# Reshaping a minibinder against a chitin-binding type-3 domain-containing protein

The target was a chitin-binding type-3 domain-containing protein.

Target sequence: MLHGQFISGSVYLTTDGSGLPIREAAEPMPGAGYHTSLAYEQHDGAIWQVWTIVPDAGTAQDAALMLAQIQAGKLSDDDALKVPALFPRYEKGHVYAQGDRALWQGTLYKAISGHTATADDPTVDPQHWTKVVPSASGDTPAEWVSGESYAKGDRVTKYGQVYESLMDGNTIEPGTFGSESAWKQLTA

Starting binder: SELLKEILKDTFERYFGRDFRRVVSEDEVDDFFDSFDDDDDEDEDLIEGFLDFVEEVMRRWREWAR

A model of the two together, with the target as the first chain:
């Protein structure tokens, strides 16, 4: 049985009967893109070998980013809007699943259904893409969102005021010059 | 953003777990995230810095395991 001294995180073998017994452990078999790492721990009157499977450098960065993006994909729409940087940019030709989110010019969109993206951008494909918007809370409508198409009767908040859409397909910003034809201000 | 810091910190703990505590302390992880100012630093910069931090932890791990 091997014996050693554990000094400053390192193990030094002894041959004179001094030191603590070393408990060996079988080296695991790593998968592709991984390697093994051997460490030592001292507890219970012995020095224990501890093996760890460690990803290669490129694999670790990719895995960490993928895990972060998987966590981001589980977020509510409200929380997703707080971390747009974790979502990929819209890519023509990409196969999207229902609920997948993609960025276009700083705005987050969500796929309505699974499809292969054929449009130049999500703003011209309302059949497959909807803008991610904040949840309506209480009696206050959600903030108006640039690029979103509103239906007649939809309500939004902008500039501290509540507006109601007067038309379908409404993409006009409320509270701007000429917007009265598209939005009715409901608040004083 | 604070939510991005939370997600990345949780990701680090899930991916690296207890096995990497030998080459990076909890204080060092906290210091990394604290070095980003929500007023001055963009989320893209935080993500890039986080991936660099992951690579540094991996470099230390390989050296320690040598």
């Amino acid at each position: 049985m091997l014996h050693g001294q554990f000094i400053s995180g390192s193990v030094y073998l002894t041959t004179d009967g001094s030191g603590l017994p070393i408990r060996e452990a079988a080296e695991p078999m790593p998968g592709a893109g991984y390697h093994t790492s051997l460490a030592y721990e001292q507890h219970d009157g012995a020095i224990w070998q501890v093996w760890t499977i460690v990803p290669d450098a490129g694999t670790a960065q990719d895995a960490a980013l993928m895990l972060a993006q998987i966590q981001a994909g589980k977020l509510s729409d409200d929380d997703a809007l707080k971390v747009p940087a974790l979502f990929p940019r819209y890519e023509k030709g990409h196969v999207y699943a229902q609920g997948d989110r993609a960025l276009w010019q700083g705005t987050l969109y969500k796929a309505i259904s699974g499809h292969t993206a054929t449009a130049d951008d999500p703003t011209v494909d309302p059949q497959h893409w909807t803008k991610v918007v904040p949840s309506a809370s209480g009696d206050t409508p959600a903030e108006w969102v640039s690029g979103e198409s509103y239906a007649k009767g939809d309500r939004v908040t902008k500039y501290g005021q509540v507006y109601e859409s007067l038309m379908d397909g409404n993409t006009i910003e409320p509270g701007t010059f000429g917007s009265e034809s598209a939005w009715k201000q409901l608040t004083a | 953003s604070e939510l991005l810091k939370e997600i990345l910190k949780d990701t680090f703990e899930r991916y690296f777990g207890r096995d990497f505590r030998r080459v990076v302390s909890e204080d060092e992880v906290d210091d990394f995230f604290d070095s980003f100012d929500d007023d001055d630093d963009e989320d893209e910069d935080l993500i890039e810095g986080f991936l660099d931090f992951v690579e540094e932890v991996m470099r230390r791990w390989r050296e320690w395991a040598r």

All structures were computed, as was each verdict on whether binding rose, fell or held steady; nothing was measured.

## Helix 1 and the start of helix 4

The first mutant combined T11→L, D43→V and W64→Y, and was predicted to be severely damaging. Binder T11, in helix 1, had rested against target A64, L67 and A68. In binder helix 4, D43 had only grazed the target and W64 had made no lasting contact. Leucine may have been too bulky at position 11, but the mutant could not be placed reliably, so no single replacement could be blamed.

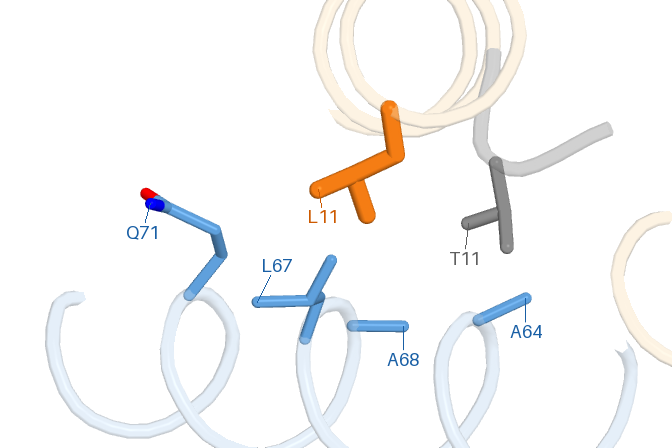
T11→L beside target A64, L67, A68 and Q71, with the old side chain gray, the new one orange and target residues blue. In every panel, a dashed line is a polar contact in that particular model; the discussion ignores those that don't recur across predictions.

D10→N with D43→Q was superior to the starting binder by the score and became the parent sequence. Both aspartates had hardly reached the target. Now N10 hydrogen-bonded to target Q71, and Q43 to the backbone of target K82 and A85, while the binder shifted its position. Neutral amides can donate hydrogen bonds where aspartates cannot, which may explain the gain, although neither replacement was tested alone.

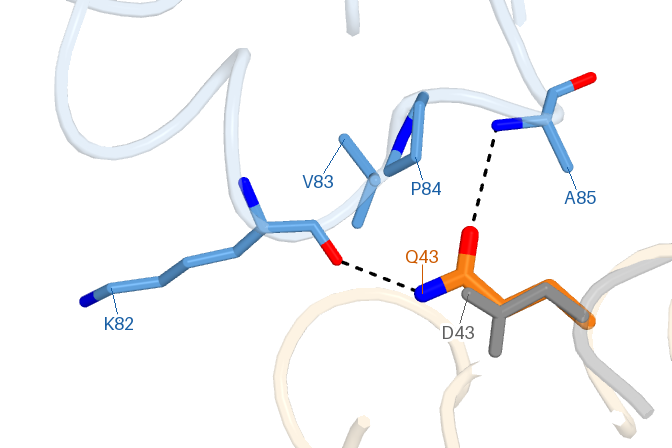
D43→Q alongside target K82, V83, P84 and A85.

Predicted binding was sharply reduced by I47→Y with E55→Q. In the parent sequence, I47 had nestled against target A85 and L86, and E55 had lain against target Q61. No dependable complex emerged. Plausibly, a hydrophobic patch that suited isoleucine could not take a larger ring with a polar tip.

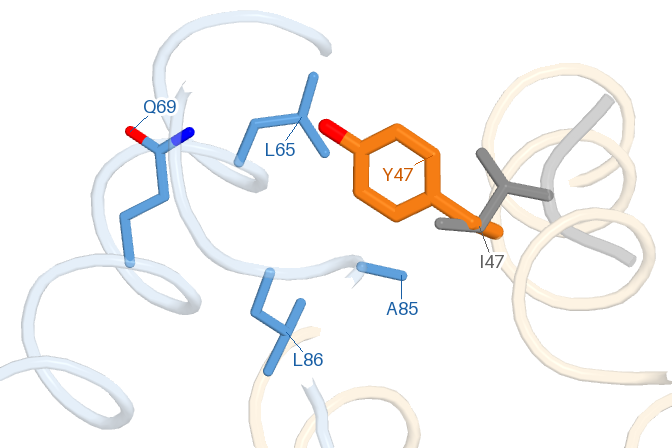
I47→Y among target L65, Q69, A85 and L86.

## Along the target's alanine-rich helix and the K82–L86 segment

Y15→L, R22→S and V54→A together left predicted binding essentially unchanged, and were not kept. Binder Y15 had spanned target V54, A60, A63 and L67, whereas leucine met A64 and L67. Trimming binder V54 to alanine removed its contacts with target A60 and A64, and position 22, in helix 2, stayed clear of the interface. The aromatic ring seemed dispensable, though a gain and a loss might have cancelled.

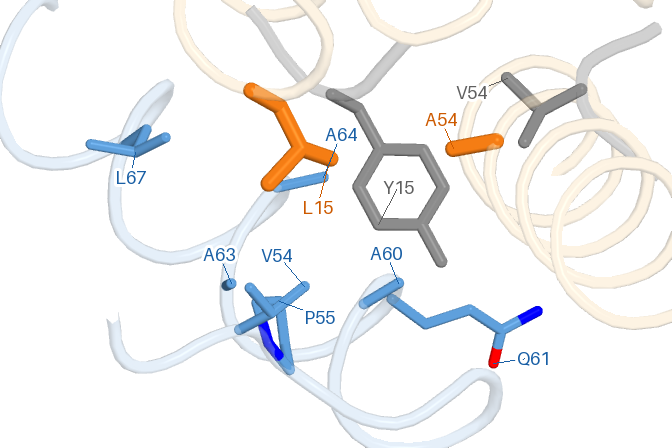
Binder Y15→L and V54→A facing target V54, A60, A63, A64 and L67.

The mutant carrying I7→H and Q43→F was far inferior by the score. Binder I7 had sat among target A68, Q71, V83 and L86, and Q43 had supplied hydrogen bonds to the target backbone. A polar ring would probably fit that largely hydrophobic site poorly, and phenylalanine's side chain cannot make those bonds, but there was no trustworthy model in which to check either idea.

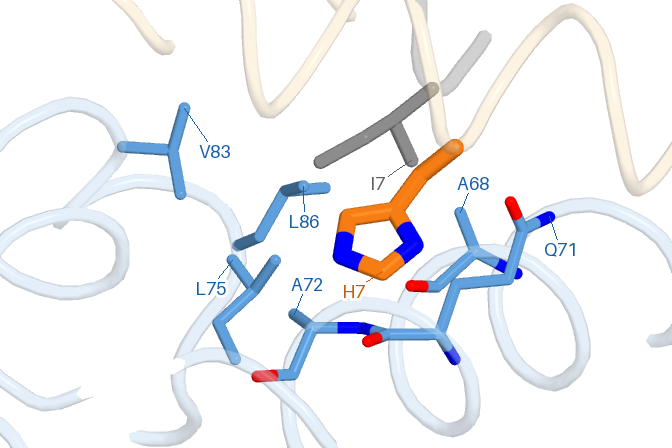
I7→H, with the mutant overlaid on the earlier pose, near target A68, Q71, V83 and L86.

Pairing R22→S with Q43→L was predicted to be damaging. Leucine touched target P84 but gave up glutamine's hydrogen bonds to the K82 and A85 backbone, and contacts rearranged further along binder helix 4. Position 22 again had no stable partner on the target, making the leucine the likelier cause.

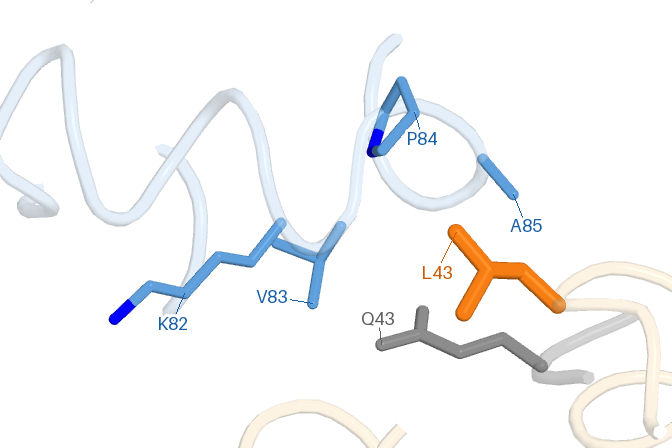
Q43→L next to target K82, V83, P84 and A85.

Y15→L returned with D40→P, and predicted binding improved, so both entered the parent sequence. Binder L15 settled against target A60 and A64, whose small side chains leave room for an aliphatic partner. New hydrogen bonds joined binder D19 to target T52, binder E55 to target Q61, and the binder's I7 backbone to target Q71. P40 made no persistent contact, but may have steadied the start of helix 4. The credit could not be divided.

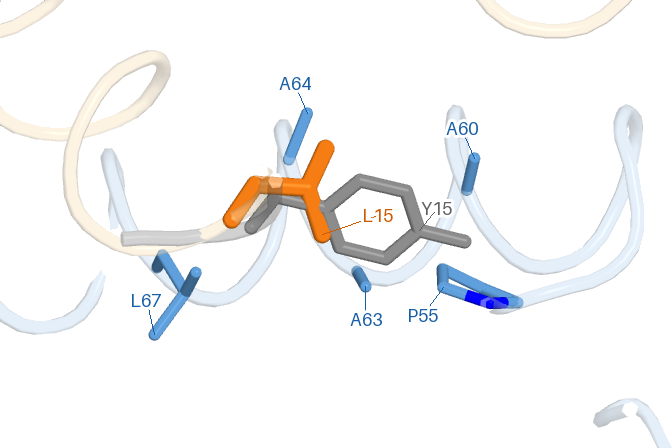
Y15→L, with the old binder overlaid on the new pose, beside target P55, A60, A63, A64 and L67.

## The central helix contacts and the target's strands

Q43→D with M58→R was predicted to be tolerated, leaving the parent sequence in place. Arginine covered much the same surface as methionine, around target D56, A57 and A60, and added a hydrogen bond to the backbone of target P55. Aspartate lost glutamine's bond to the target K82 backbone, so that bond appeared inessential in this combination.

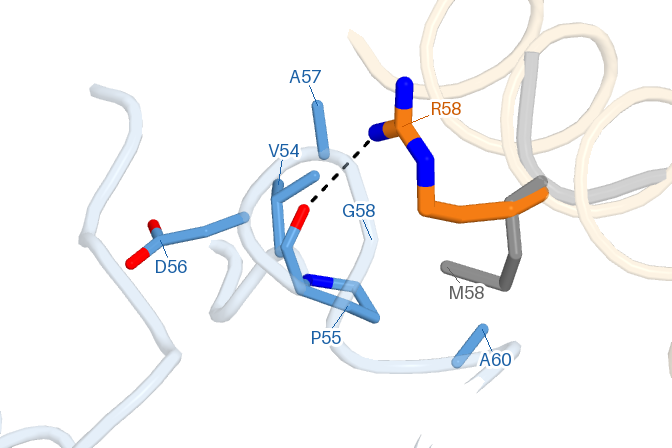
M58→R, with the old binder overlaid on the new pose, near target P55, D56, A57 and A60.

With T11→S and Q43→D, predicted binding was about unchanged, and neither was retained. Threonine had contacted target A64 and L67 and hydrogen-bonded to Q71. Serine stayed against target L67 and bonded to the A64 backbone instead. Binder D43 once more only brushed the surface.

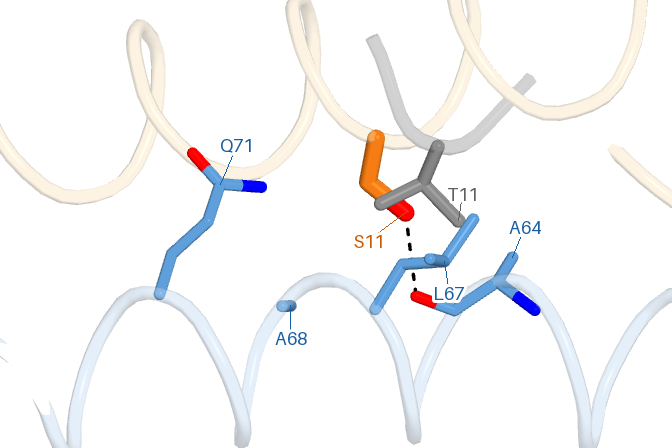
T11→S beside target A64, L67, A68 and Q71.

The combination of T11→S, R62→E and A65→L was predicted to be advantageous, and all three were carried forward. Binder S11 again bonded to the backbone of target A64. Late in helix 4, R62 and A65 had scarcely engaged the target, but their replacements reached its strands: E62 hydrogen-bonded to target H35 and lay against S37, while L65 met target T52. Since serine had brought no net gain in the previous mutant, these strand contacts were the more plausible source, though they were not isolated.

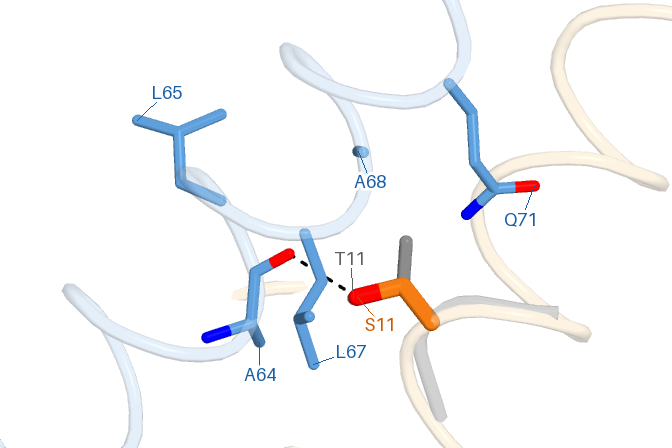
T11→S, with the old binder overlaid on the new pose, among target A64, L65, L67, A68 and Q71.

I7→Q with V54→W greatly reduced predicted binding. Binder I7 had fitted against target A68, Q71 and L86, and binder V54 against target A60 and Q61. The mutant found no convincing position on the target. Lost hydrophobicity at position 7, excess bulk at 54, or both could have been responsible.

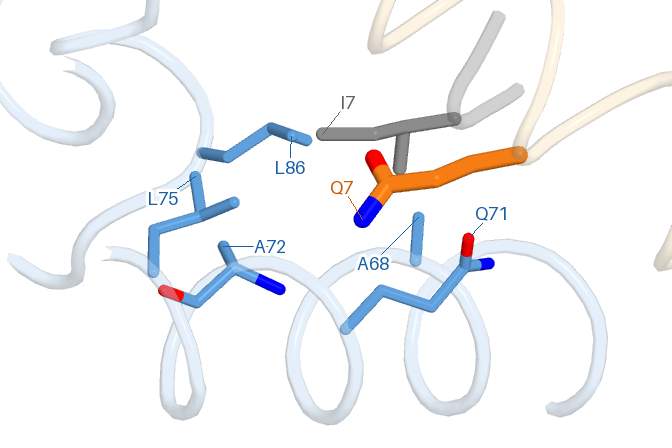
I7→Q, with the mutant overlaid on the earlier pose, near target A68, Q71, A72, L75 and L86.

## The length of helix 4

M58→R together with R66→Q came out level by the score and was not adopted. Methionine had contacted target P55 and A60; arginine kept both, extended to D56 and A57, and bonded to the P55 backbone. At the binder's tail, Q66 turned a glancing contact with target S37 into a hydrogen bond. Such bonds compete with water, which may be why they brought no clear benefit.

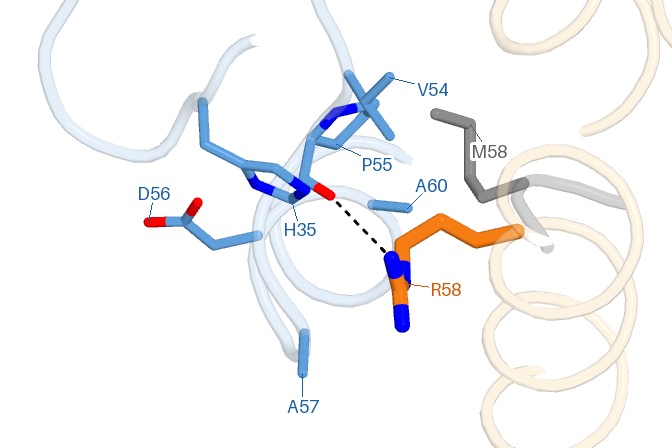
M58→R facing target H35, V54, P55, D56, A57 and A60.

The L51→V and E62→N mutant was inferior to the parent sequence by the score. Valine still met target Q61 and also touched L65, but the hydrogen bond from the binder backbone to Q61 disappeared. Asparagine, shorter than glutamate and uncharged, lost the bond to target H35 and the contact with S37. Either loss could have mattered.

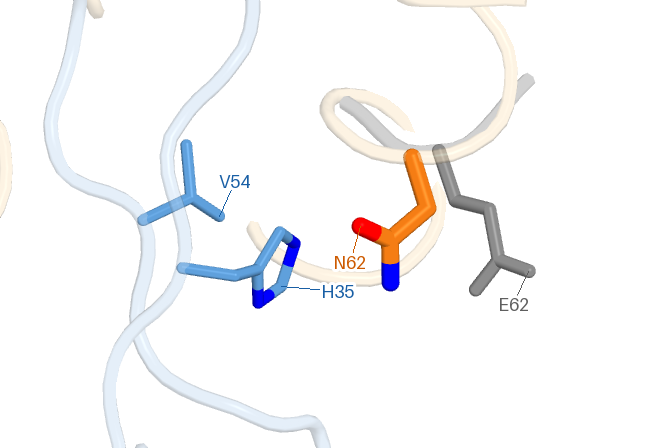
E62→N, with the old binder overlaid on the new pose, beside target H35 and V54.

K9→R with Q43→P was predicted to be tolerated, and the parent sequence stood. Binder position 9 held no lasting contact with either side chain. Proline remained against target A85 but lost glutamine's hydrogen bonds and its contacts with target V83 and P84. The contacts did not explain why this mutant held up when the earlier one with leucine here had not.

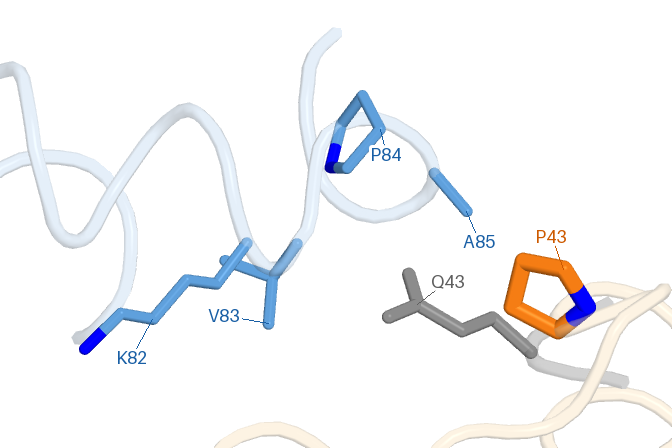
Q43→P alongside target K82, V83, P84 and A85.

Q43→T, L51→Y and E55→L were jointly predicted to be highly damaging. Binder Q43 had bonded to the backbone of target K82 and A85, while L51 had engaged target Q61 and E55 had rested on target A57. With three interface positions altered and no reliable complex, the cause stayed unresolved, though crowding by tyrosine was one possibility.

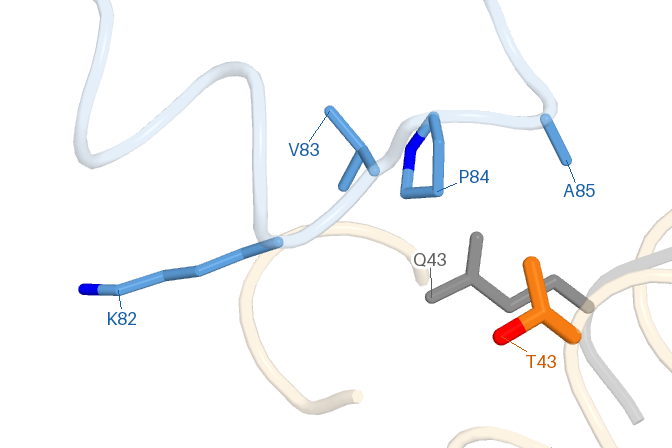
Q43→T next to target K82, V83, P84 and A85.

## The whole interface

The best design carried D10→N, T11→S, Y15→L, D40→P, D43→Q, R62→E and A65→L. It was far superior to the starting binder by the score, and its interface was modelled with confidence.

Final sequence: SELLKEILKNSFERLFGRDFRRVVSEDEVDDFFDSFDDDPDEQEDLIEGFLDFVEEVMRRWEEWLR

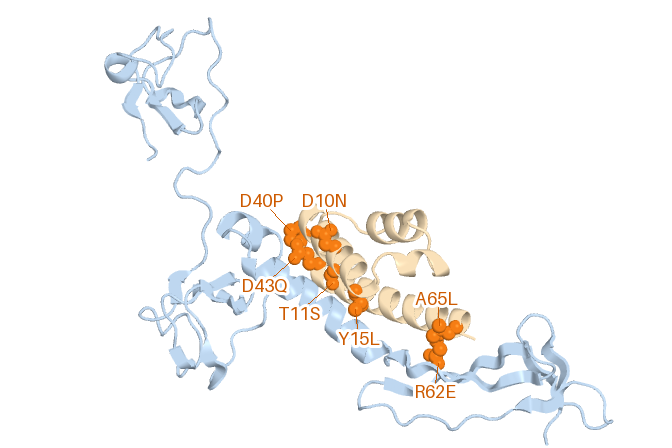
The final complex, with the target pale blue, the binder pale orange and side chains that differ from the start as orange spheres.

The predictions favored a binder that laid two helices along a largely hydrophobic, alanine-rich surface. Aliphatic side chains at binder L3, L4, I7 and I47 covered the patch around target V83, A85 and L86. Binder L15, L51, V54 and M58 followed the stretch from target P55 to A64, with a small hydroxyl-bearing residue nearby at position 11. Arginine was also tolerated at binder position 58.

Toward the edges, the predictions favored an amide at binder position 10, glutamate at 62 reaching target H35, and leucine at 65 against target T52. Glutamine at binder position 43 suited the backbone of target K82 and A85, although mutants with aspartate or proline there held level. The changes to avoid were polar residues at binder position 7, a bulkier side chain at 11, and large aromatics at 47, 51 or 54. Each of these warnings remained an inference, because each came from mutants with several replacements.